# Exploring a nanobody interface with Kunitz trypsin inhibitor 3

The target is Kunitz trypsin inhibitor 3, a protein of the plant Arabidopsis thaliana. The site combines side chains from its β-strands, several of them nonpolar, with neighbouring loops rich in glycine and serine. All structures and binding outcomes described here come from computation, not from measurement.

Target sequence: ADATPSQVVLDIAGHPVQSNVQYYIIPAKIGTGGGLIPSNRNLSTQDLCLNLDIVQSSSPFVSGLPVTFSPLNTKVKHVQLSASLNLEFDSTVWLCPDSKVWRIDHSVQLRKSFVSIGGQKGKGNSWFQIQEDGDAYKLMYCPISSIVACINVSLEIDDHGVRRLVLSTDQSFVVKFQKAYDSNSNCNLKSNSRMFLFL

Starting nanobody (VHH) sequence: QLQLVESGGGLVQAGGSMRLSCAASGTIVDYEFGWHRQAPGKQRELVARIIFDFGAADDSVKGRFTISRDNTKNTVYLQMNSLKVEDTAVYYCAAADIGARYRGGYDYDYWGQGTQVTVSS

Folding the sequences together gives this model.
Amino acid sequence: ADATPSQVVLDIAGHPVQSNVQYYIIPAKIGTGGGLIPSNRNLSTQDLCLNLDIVQSSSPFVSGLPVTFSPLNTKVKHVQLSASLNLEFDSTVWLCPDSKVWRIDHSVQLRKSFVSIGGQKGKGNSWFQIQEDGDAYKLMYCPISSIVACINVSLEIDDHGVRRLVLSTDQSFVVKFQKAYDSNSNCNLKSNSRMFLFL
Amino acid sequence: QLQLVESGGGLVQAGGSMRLSCAASGTIVDYEFGWHRQAPGKQRELVARIIFDFGAADDSVKGRFTISRDNTKNTVYLQMNSLKVEDTAVYYCAAADIGARYRGGYDYDYWGQGTQVTVSS
Repeated sequence: ADATPSQVVLDIAGHPVQSNVQYYIIPAKIGTGGGLIPSNRNLSTQDLCLNLDIVQSSSPFVSGLPVTFSPLNTKVKHVQLSASLNLEFDSTVWLCPDSKVWRIDHSVQLRKSFVSIGGQKGKGNSWFQIQEDGDAYKLMYCPISSIVACINVSLEIDDHGVRRLVLSTDQSFVVKFQKAYDSNSNCNLKSNSRMFLFL
Repeated sequence: QLQLVESGGGLVQAGGSMRLSCAASGTIVDYEFGWHRQAPGKQRELVARIIFDFGAADDSVKGRFTISRDNTKNTVYLQMNSLKVEDTAVYYCAAADIGARYRGGYDYDYWGQGTQVTVSS
């Protein structure tokens, strides 16, 4: 498919996804888990803010934390297909000092490239794109070189059953976008969703 | 500041194999690497690149060349199989810092001095 700058990403209601507006990222296939939340890489740590990776809640009833999308071109008001952007969890209840900007954190020891927080907008390890995947979407990490193909963001279940976002060439995490705090939706329980860090 | 030193080049007969190494002076996990080559009278060309553990070879050498890295040894490799006379070139290792780069430009920041590979018929 031709990924021109004029083609926009649509939310589940069929509206263009807006730059810097809060959305839940949810699985495209119903019943395959919930939304995205940060979680420690080492579940045995006493420091709840140490090495926070992005994971999918196992519960389809958990929407996760809202995310904002910040395109490279700051003048663009709608998120465009295959355009470079930063992602950031945007929650009014944030217990950790780390930045909520998404980044790739490669673990030499685990031989995995985790999608994590603690990034900085504009840094090379924080550039992502949204691309079509059927009637839904996938997230891609897109390295700084124009000649390097983007790498899928996928789910991997670790040894403790945690559904972690990692880079993969073989698989992708297929998603849709649900606008947070839509005035016409009774399914968005804003205040109850803000404390998912401990789920 | 990152220094790169290539090794492993030399003379090899057509159909043979050779492995090039690129030793870095520091930690490489946050760098993208590329192997380039330049034959006499030709422009330098990228033959393979790697970011994290995801490598890819240019179509002209796909299936014959494989790029890999060992982050614990701060070393990047180029495995060259089924070598042809036209693979004769000086091979260069290059690196770009992923964490510092703004997307929209392409150029490697650090280069080695190269290693000669000569494939005889």

Residues are numbered sequentially along each chain, not by an antibody scheme.

At the start, the binder's CDR2 covers the strands. Its Phe52 lies against target Ile104, His106, Tyr141 and Leu167, and its Phe54 against target Ile151, Leu167, Ser168 and Thr169. CDR1 meets the target around Val108, while CDR3 hydrogen-bonds to the backbone of target Gly124 and reaches target Leu72 and Trp127. Each step modifies the running best and is compared with it.

## CDR3 and the target's loops

Step 1, G105S in CDR3, scores about level with the starting design. Binder Gly105 only grazes target Ile144, whereas the serine makes a backbone hydrogen bond with target Ser145. Other CDR3 contacts appear, but binder Asp30 also comes near the like-charged target Asp105. Gains and repulsion may cancel, and the glycine stays.

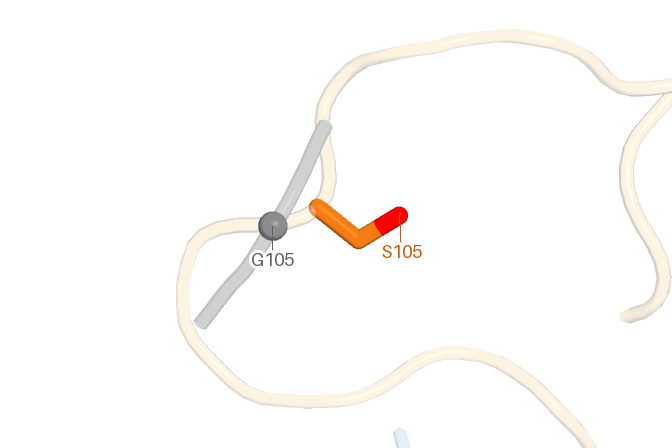
G105S, with the old binder laid onto the new pose, the old side chain gray and the new one orange; target residues, blue in close-ups, are too distant to be drawn here. Each close-up shows one of several predicted models, with close polar atoms joined by dashes; some don't hold up in repeat predictions, and the text doesn't count them.

Step 2, Y102L in CDR3, is predicted to diminish binding. Binder Tyr102 rests on both Leu72 and Trp127 of the target, but leucine reaches only Trp127, and binder Ile51 and Phe52 lose some packing too. The broad aromatic ring probably spans this patch better, and it is retained.

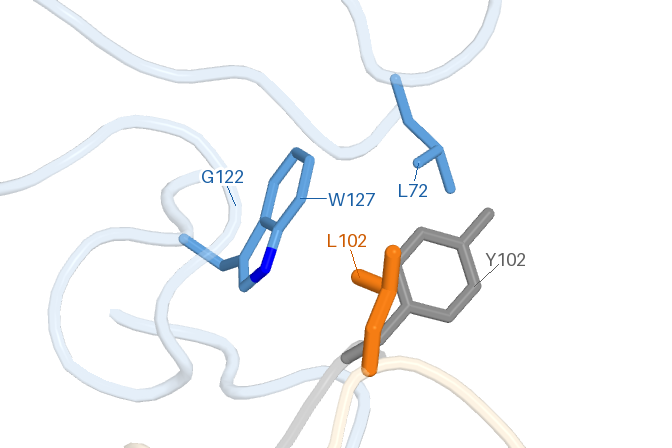
Y102L beside target Leu72, Gly122 and Trp127.

Step 3, R103G in CDR3, leaves predicted affinity about the same. The arginine only brushes target Ile144, so removing it appears to cost little in this design. Binder Glu32 gains contacts along the target's Ser145 loop as binder Leu46 and Tyr106 lose theirs. The substitution is not kept.

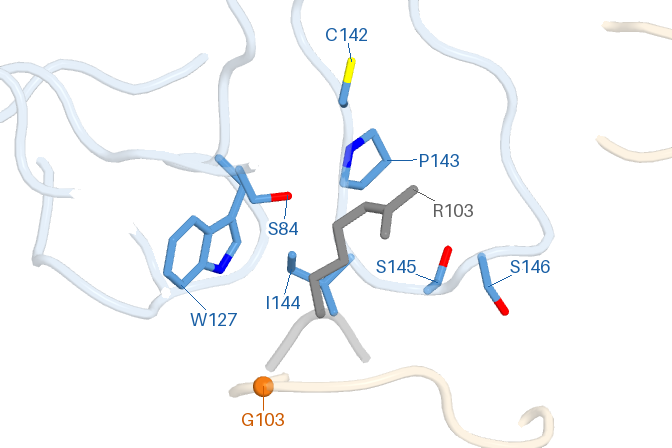
R103G with target Ser84, Trp127 and the stretch from Cys142 to Ser146.

## CDR2 and the strands

In step 4, F54R in CDR2, predicted affinity falls. The phenylalanine's packing around target Ile151 and Leu167 is lost, and the binder adopts a different pose. There the arginine hydrogen-bonds to the backbone of target Asn40 and Arg41 and lies against Leu43, His160 and Val162, close to the target's positive Arg164. A charged group seems a poor replacement for a ring that covers nonpolar surface, and binder Phe54 stays.

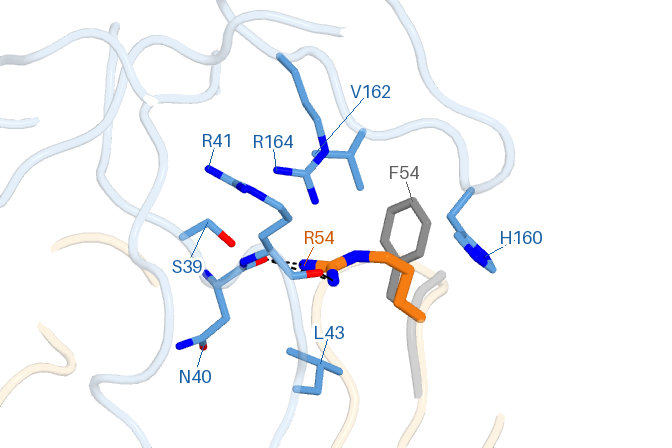
F54R, with the old binder laid onto the new pose, near target Asn40, Arg41, Leu43, His160, Val162 and Arg164.

## The Trp127 and Val108 patches

Step 5, Y102E, scores below the running best and is dropped. The glutamate leaves target Leu72 and Trp127 to form a salt bridge with target Lys123. The pose shifts, and binder Phe52 loses target Leu167. Ion pairs on a protein surface compete with water, so this one plausibly fails to repay the lost aromatic packing.

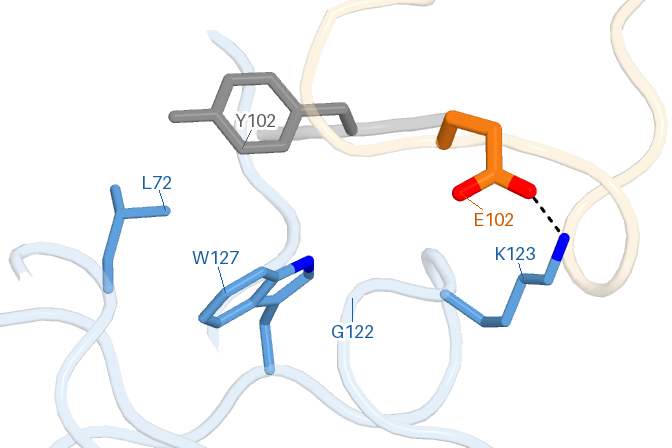
Y102E with target Leu72, Gly122, Lys123 and Trp127.

With step 6, V29Y in CDR1, the design is predicted to bind more tightly and becomes the running best. Valine touches target His106 and Val108, while tyrosine touches only Val108, so local packing does not explain the gain. New hydrogen bonds appear elsewhere, from binder Arg49 to the backbone of target Ala149, and from the backbones of binder Ile98 and Ala100 to those of target Asn125 and Gly124, respectively. The larger residue may seat the whole binder more favourably.

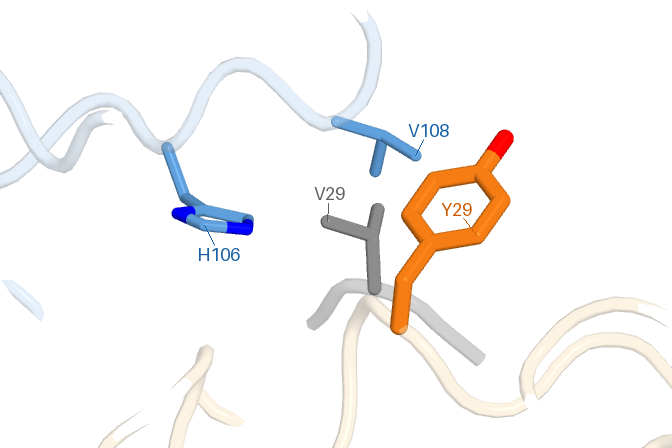
V29Y next to target His106 and Val108.

Step 7 repeats Y102E, now alongside V29Y, and is far inferior by the score. The salt bridge to target Lys123 again replaces packing on Leu72 and Trp127. This time the backbone hydrogen bonds from binder Tyr102 to target Gly122 and from binder Ile98 to target Asn125 also go, which may explain the steeper fall. The tyrosine remains.

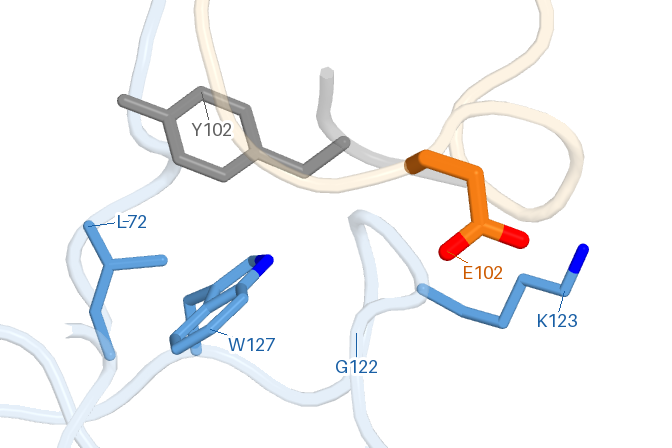
Y102E among target Leu72, Gly122, Lys123 and Trp127.

## The Gly124 and Ile144 loops

Step 8, I98Y+G99D in CDR3, makes no clear difference to predicted binding. Binder Tyr98 keeps the isoleucine's backbone hydrogen bonds with target Gly124 and Asn125. Binder Asp99 bonds to target Lys123 and Asn125, which the glycine hardly reached, but binder Ala100 and Tyr102 lose backbone bonds as Arg101 gains others. The loop appears to trade one hydrogen-bond pattern for a comparable one, and neither substitution is carried forward.

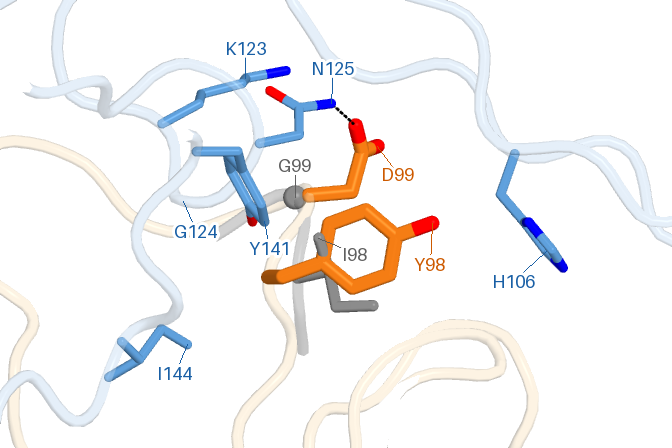
I98Y+G99D with target His106, Lys123, Gly124, Asn125, Tyr141 and Ile144.

In step 9, E32H+D107W, predicted affinity falls sharply. In CDR1, binder Glu32 hydrogen-bonds to the backbone of target Ile144 and Ser145, a role that suits a carboxylate facing backbone NH groups. Histidine keeps a bond to Ser145 but loses the hold on the backbone. In CDR3, the tryptophan reaches target Ile147, whereas the aspartate made little contact. Losing the glutamate is a plausible cause, though the two effects cannot be separated, and both substitutions are discarded.

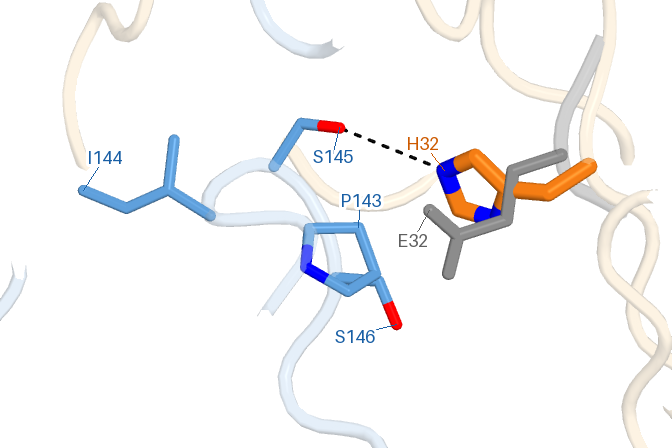
E32H facing target Pro143, Ile144, Ser145 and Ser146.

Step 10 returns to R103G, which now scores far below the running best and is rejected. The arginine has no stable target contact, and the glycine actually adds a backbone hydrogen bond with target Gly122. Yet the pose shifts, and CDR2 loses contacts with target Tyr141, Ala149 and Leu167. Added flexibility in CDR3 may unsettle the arrangement reached with V29Y. Since the same substitution is neutral in step 3, its effect evidently depends on the rest of the design.

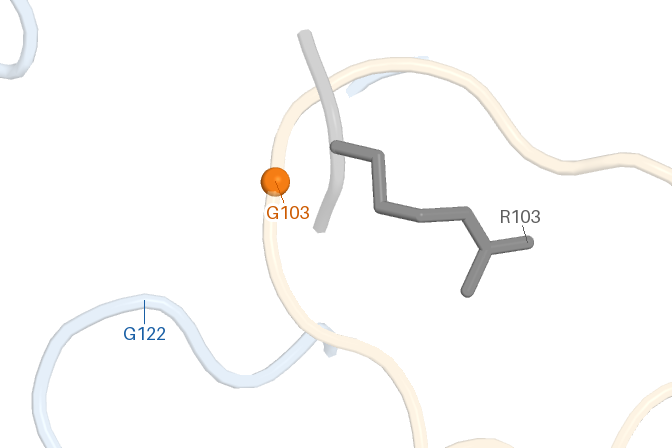
R103G beside target Gly122.

Step 11, Y108H in CDR3, is predicted to bind far more weakly. Binder Tyr108 only skims target Ser145, and the histidine variant cannot be placed on the target with confidence, so contacts do not explain the loss. The tyrosine, which stays, may help support the shape of CDR3.

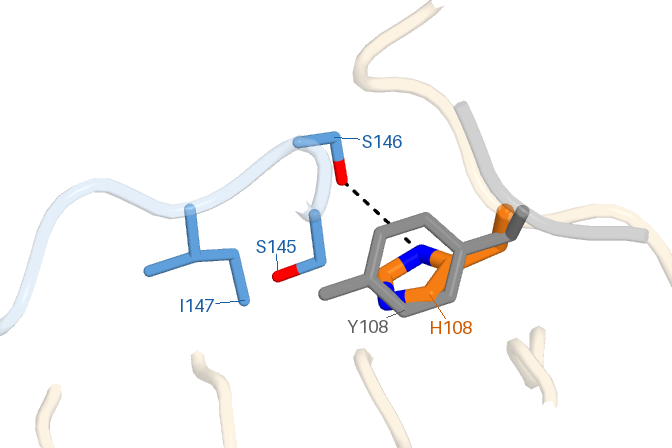
Y108H near target Ser145, Ser146 and Ile147.

## CDR3 from Asn125 to Leu72

Step 12, I98V+G104P in CDR3, is predicted to boost binding greatly, and both substitutions join the running best. Valine preserves the backbone hydrogen bonds with target Gly124 and Asn125 but gives up packing on Asn125. Where binder Gly104 had no lasting contact, proline nestles against target Leu72, Ser84 and Trp127. Backbone hydrogen bonds also form from binder Tyr102 to target Trp127 and from binder Gly105 to target Ile144. Proline offers a nonpolar ring and restricts backbone motion, both of which could help here, but neither substitution is tested alone.

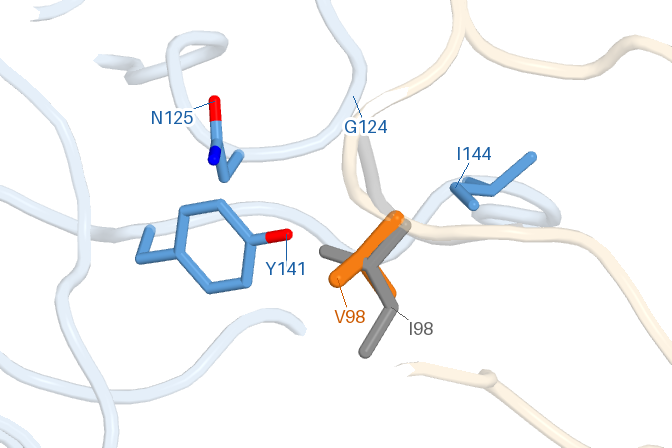
I98V with target Gly124, Asn125, Tyr141 and Ile144.

Step 13, R103F, is inferior by the score and is set aside. Binder Arg103 by now leans on target Leu72, and phenylalanine does the same. Meanwhile, binder Glu32 loses packing on target Pro143 and Ile144, and binder Phe52 loses target Tyr141. The ring finds no new partner and may disturb the fit elsewhere.

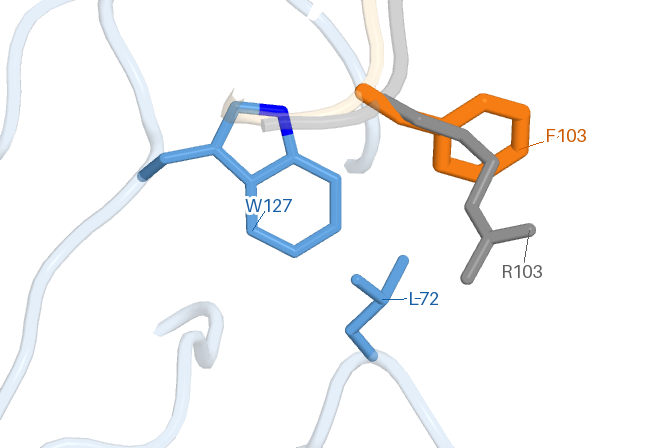
R103F next to target Leu72 and Trp127.

With step 14, P104D, predicted affinity drops steeply. The variant has no reliable pose, so its contacts cannot be read. Aspartate would bring a charge to the largely nonpolar patch at target Leu72 and Trp127 while freeing the backbone, and either could be costly. The result supports a role for binder Pro104, which is kept.

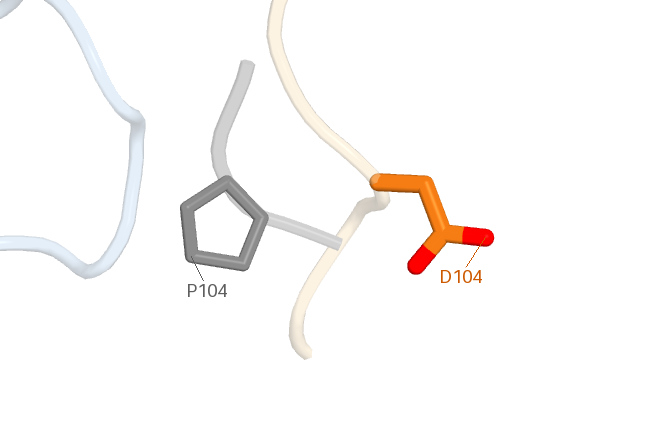
P104D, with the old binder laid onto the new pose and no target residue near enough to be drawn.

## CDR3 between Ile144 and Gly122

Step 15, Y106H in CDR3, scores slightly above the running best and is carried forward. The tyrosine lightly touches target Ile144 and Ser145, and the histidine only grazes Ile144. These marginal contacts offer no explanation for the small gain.

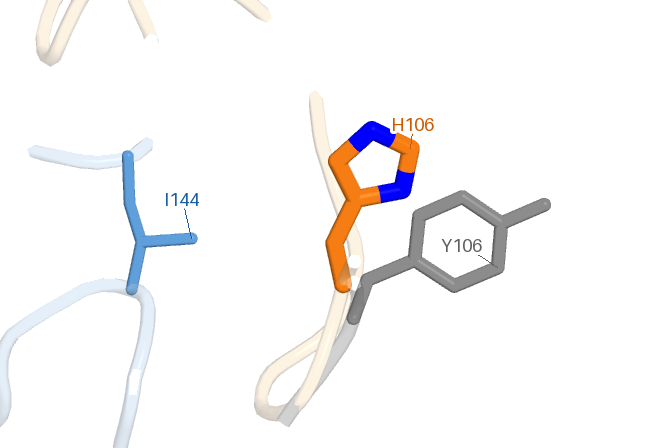
Y106H near target Ile144.

Step 16, A100E+Y102E in CDR3, is predicted to diminish binding greatly. Binder position 100 loses its backbone hydrogen bond with target Gly124. Position 102 loses its bonds to target Gly122 and Trp127 and its packing on Ile144, and merely rests on Gly122. Neither glutamate forms a salt bridge with target Lys123. The result agrees with the earlier Y102E steps, although the share due to A100E is unknown, and the pair is dropped.

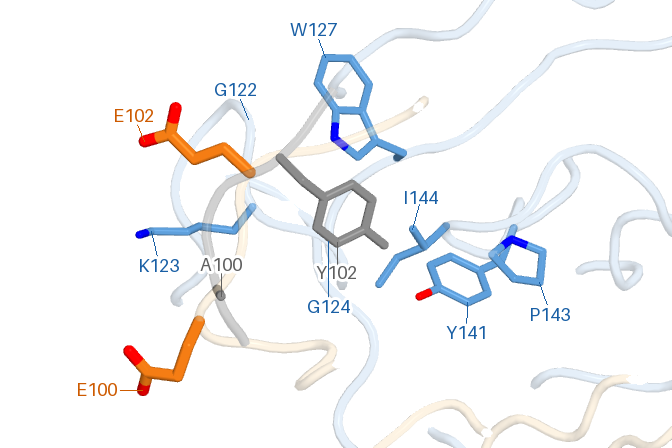
A100E+Y102E with target Gly122, Lys123, Gly124, Trp127 and Ile144.

Step 17, R101N in CDR3, leaves predicted affinity essentially unchanged. The arginine hydrogen-bonds to the backbone of target Lys121 and lies against Gly122, while asparagine instead touches target Lys123. Binder Glu32 and Tyr108 gain hydrogen bonds to target Ser145, perhaps offsetting the loss. The running best stands.

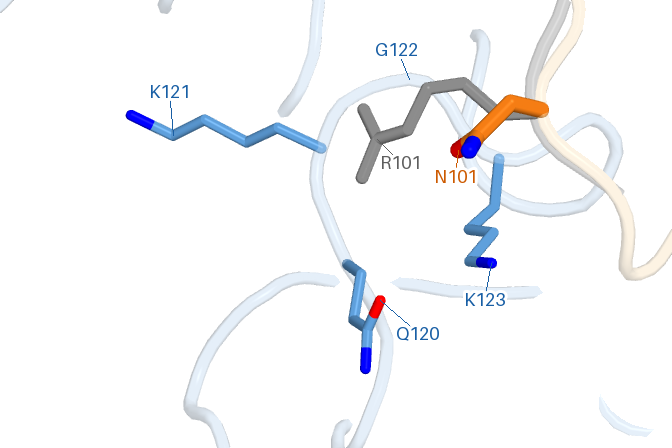
R101N alongside target Gln120, Lys121, Gly122 and Lys123.

## The whole interface

The best design overall carries V29Y+I98V+G104P+Y106H. It scores far above the starting design, and its interface is predicted with confidence.

Final sequence: QLQLVESGGGLVQAGGSMRLSCAASGTIYDYEFGWHRQAPGKQRELVARIIFDFGAADDSVKGRFTISRDNTKNTVYLQMNSLKVEDTAVYYCAAADVGARYRPGHDYDYWGQGTQVTVSS

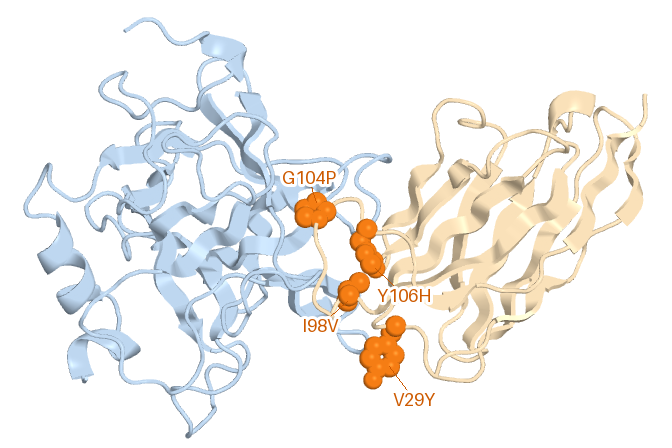
The final complex, with the target pale blue, the binder pale orange and the side chains that differ from the start shown as orange spheres.

On the target's strands, the predictions favor nonpolar cover from CDR2, with binder Ile51 on target Tyr141 and Pro143, and binder Phe52 and Phe54 around target Leu167. Of these, only position 54 is tested. In CDR1, they favor tyrosine over valine at binder position 29, beside target Val108. In CDR3, they favor proline at position 104, against target Leu72, Ser84 and Trp127, and an aromatic residue at position 102, whose tyrosine ends up on target Ile144.

Along the target's loops, the favored design relies on hydrogen bonds to backbone. Binder Val98, Ala100 and Tyr102 pair with the target stretch from Gly122 to Asn125, binder Glu32 holds target Ile144 and Ser145, and binder Arg49 reaches target Ala149. Binder positions 98, 99, 101, 105 and 106 tolerate the substitutions tried, with a slight preference for histidine at 106.

The predictions disfavor putting charge in place of the binder's rings at positions 54, 102 and 104, even when a salt bridge results. They also favor keeping binder Arg103 and Tyr108 and avoiding the pair E32H+D107W. A residue with little target contact can still be costly to replace, and a substitution that is neutral in one design needs checking again in the next.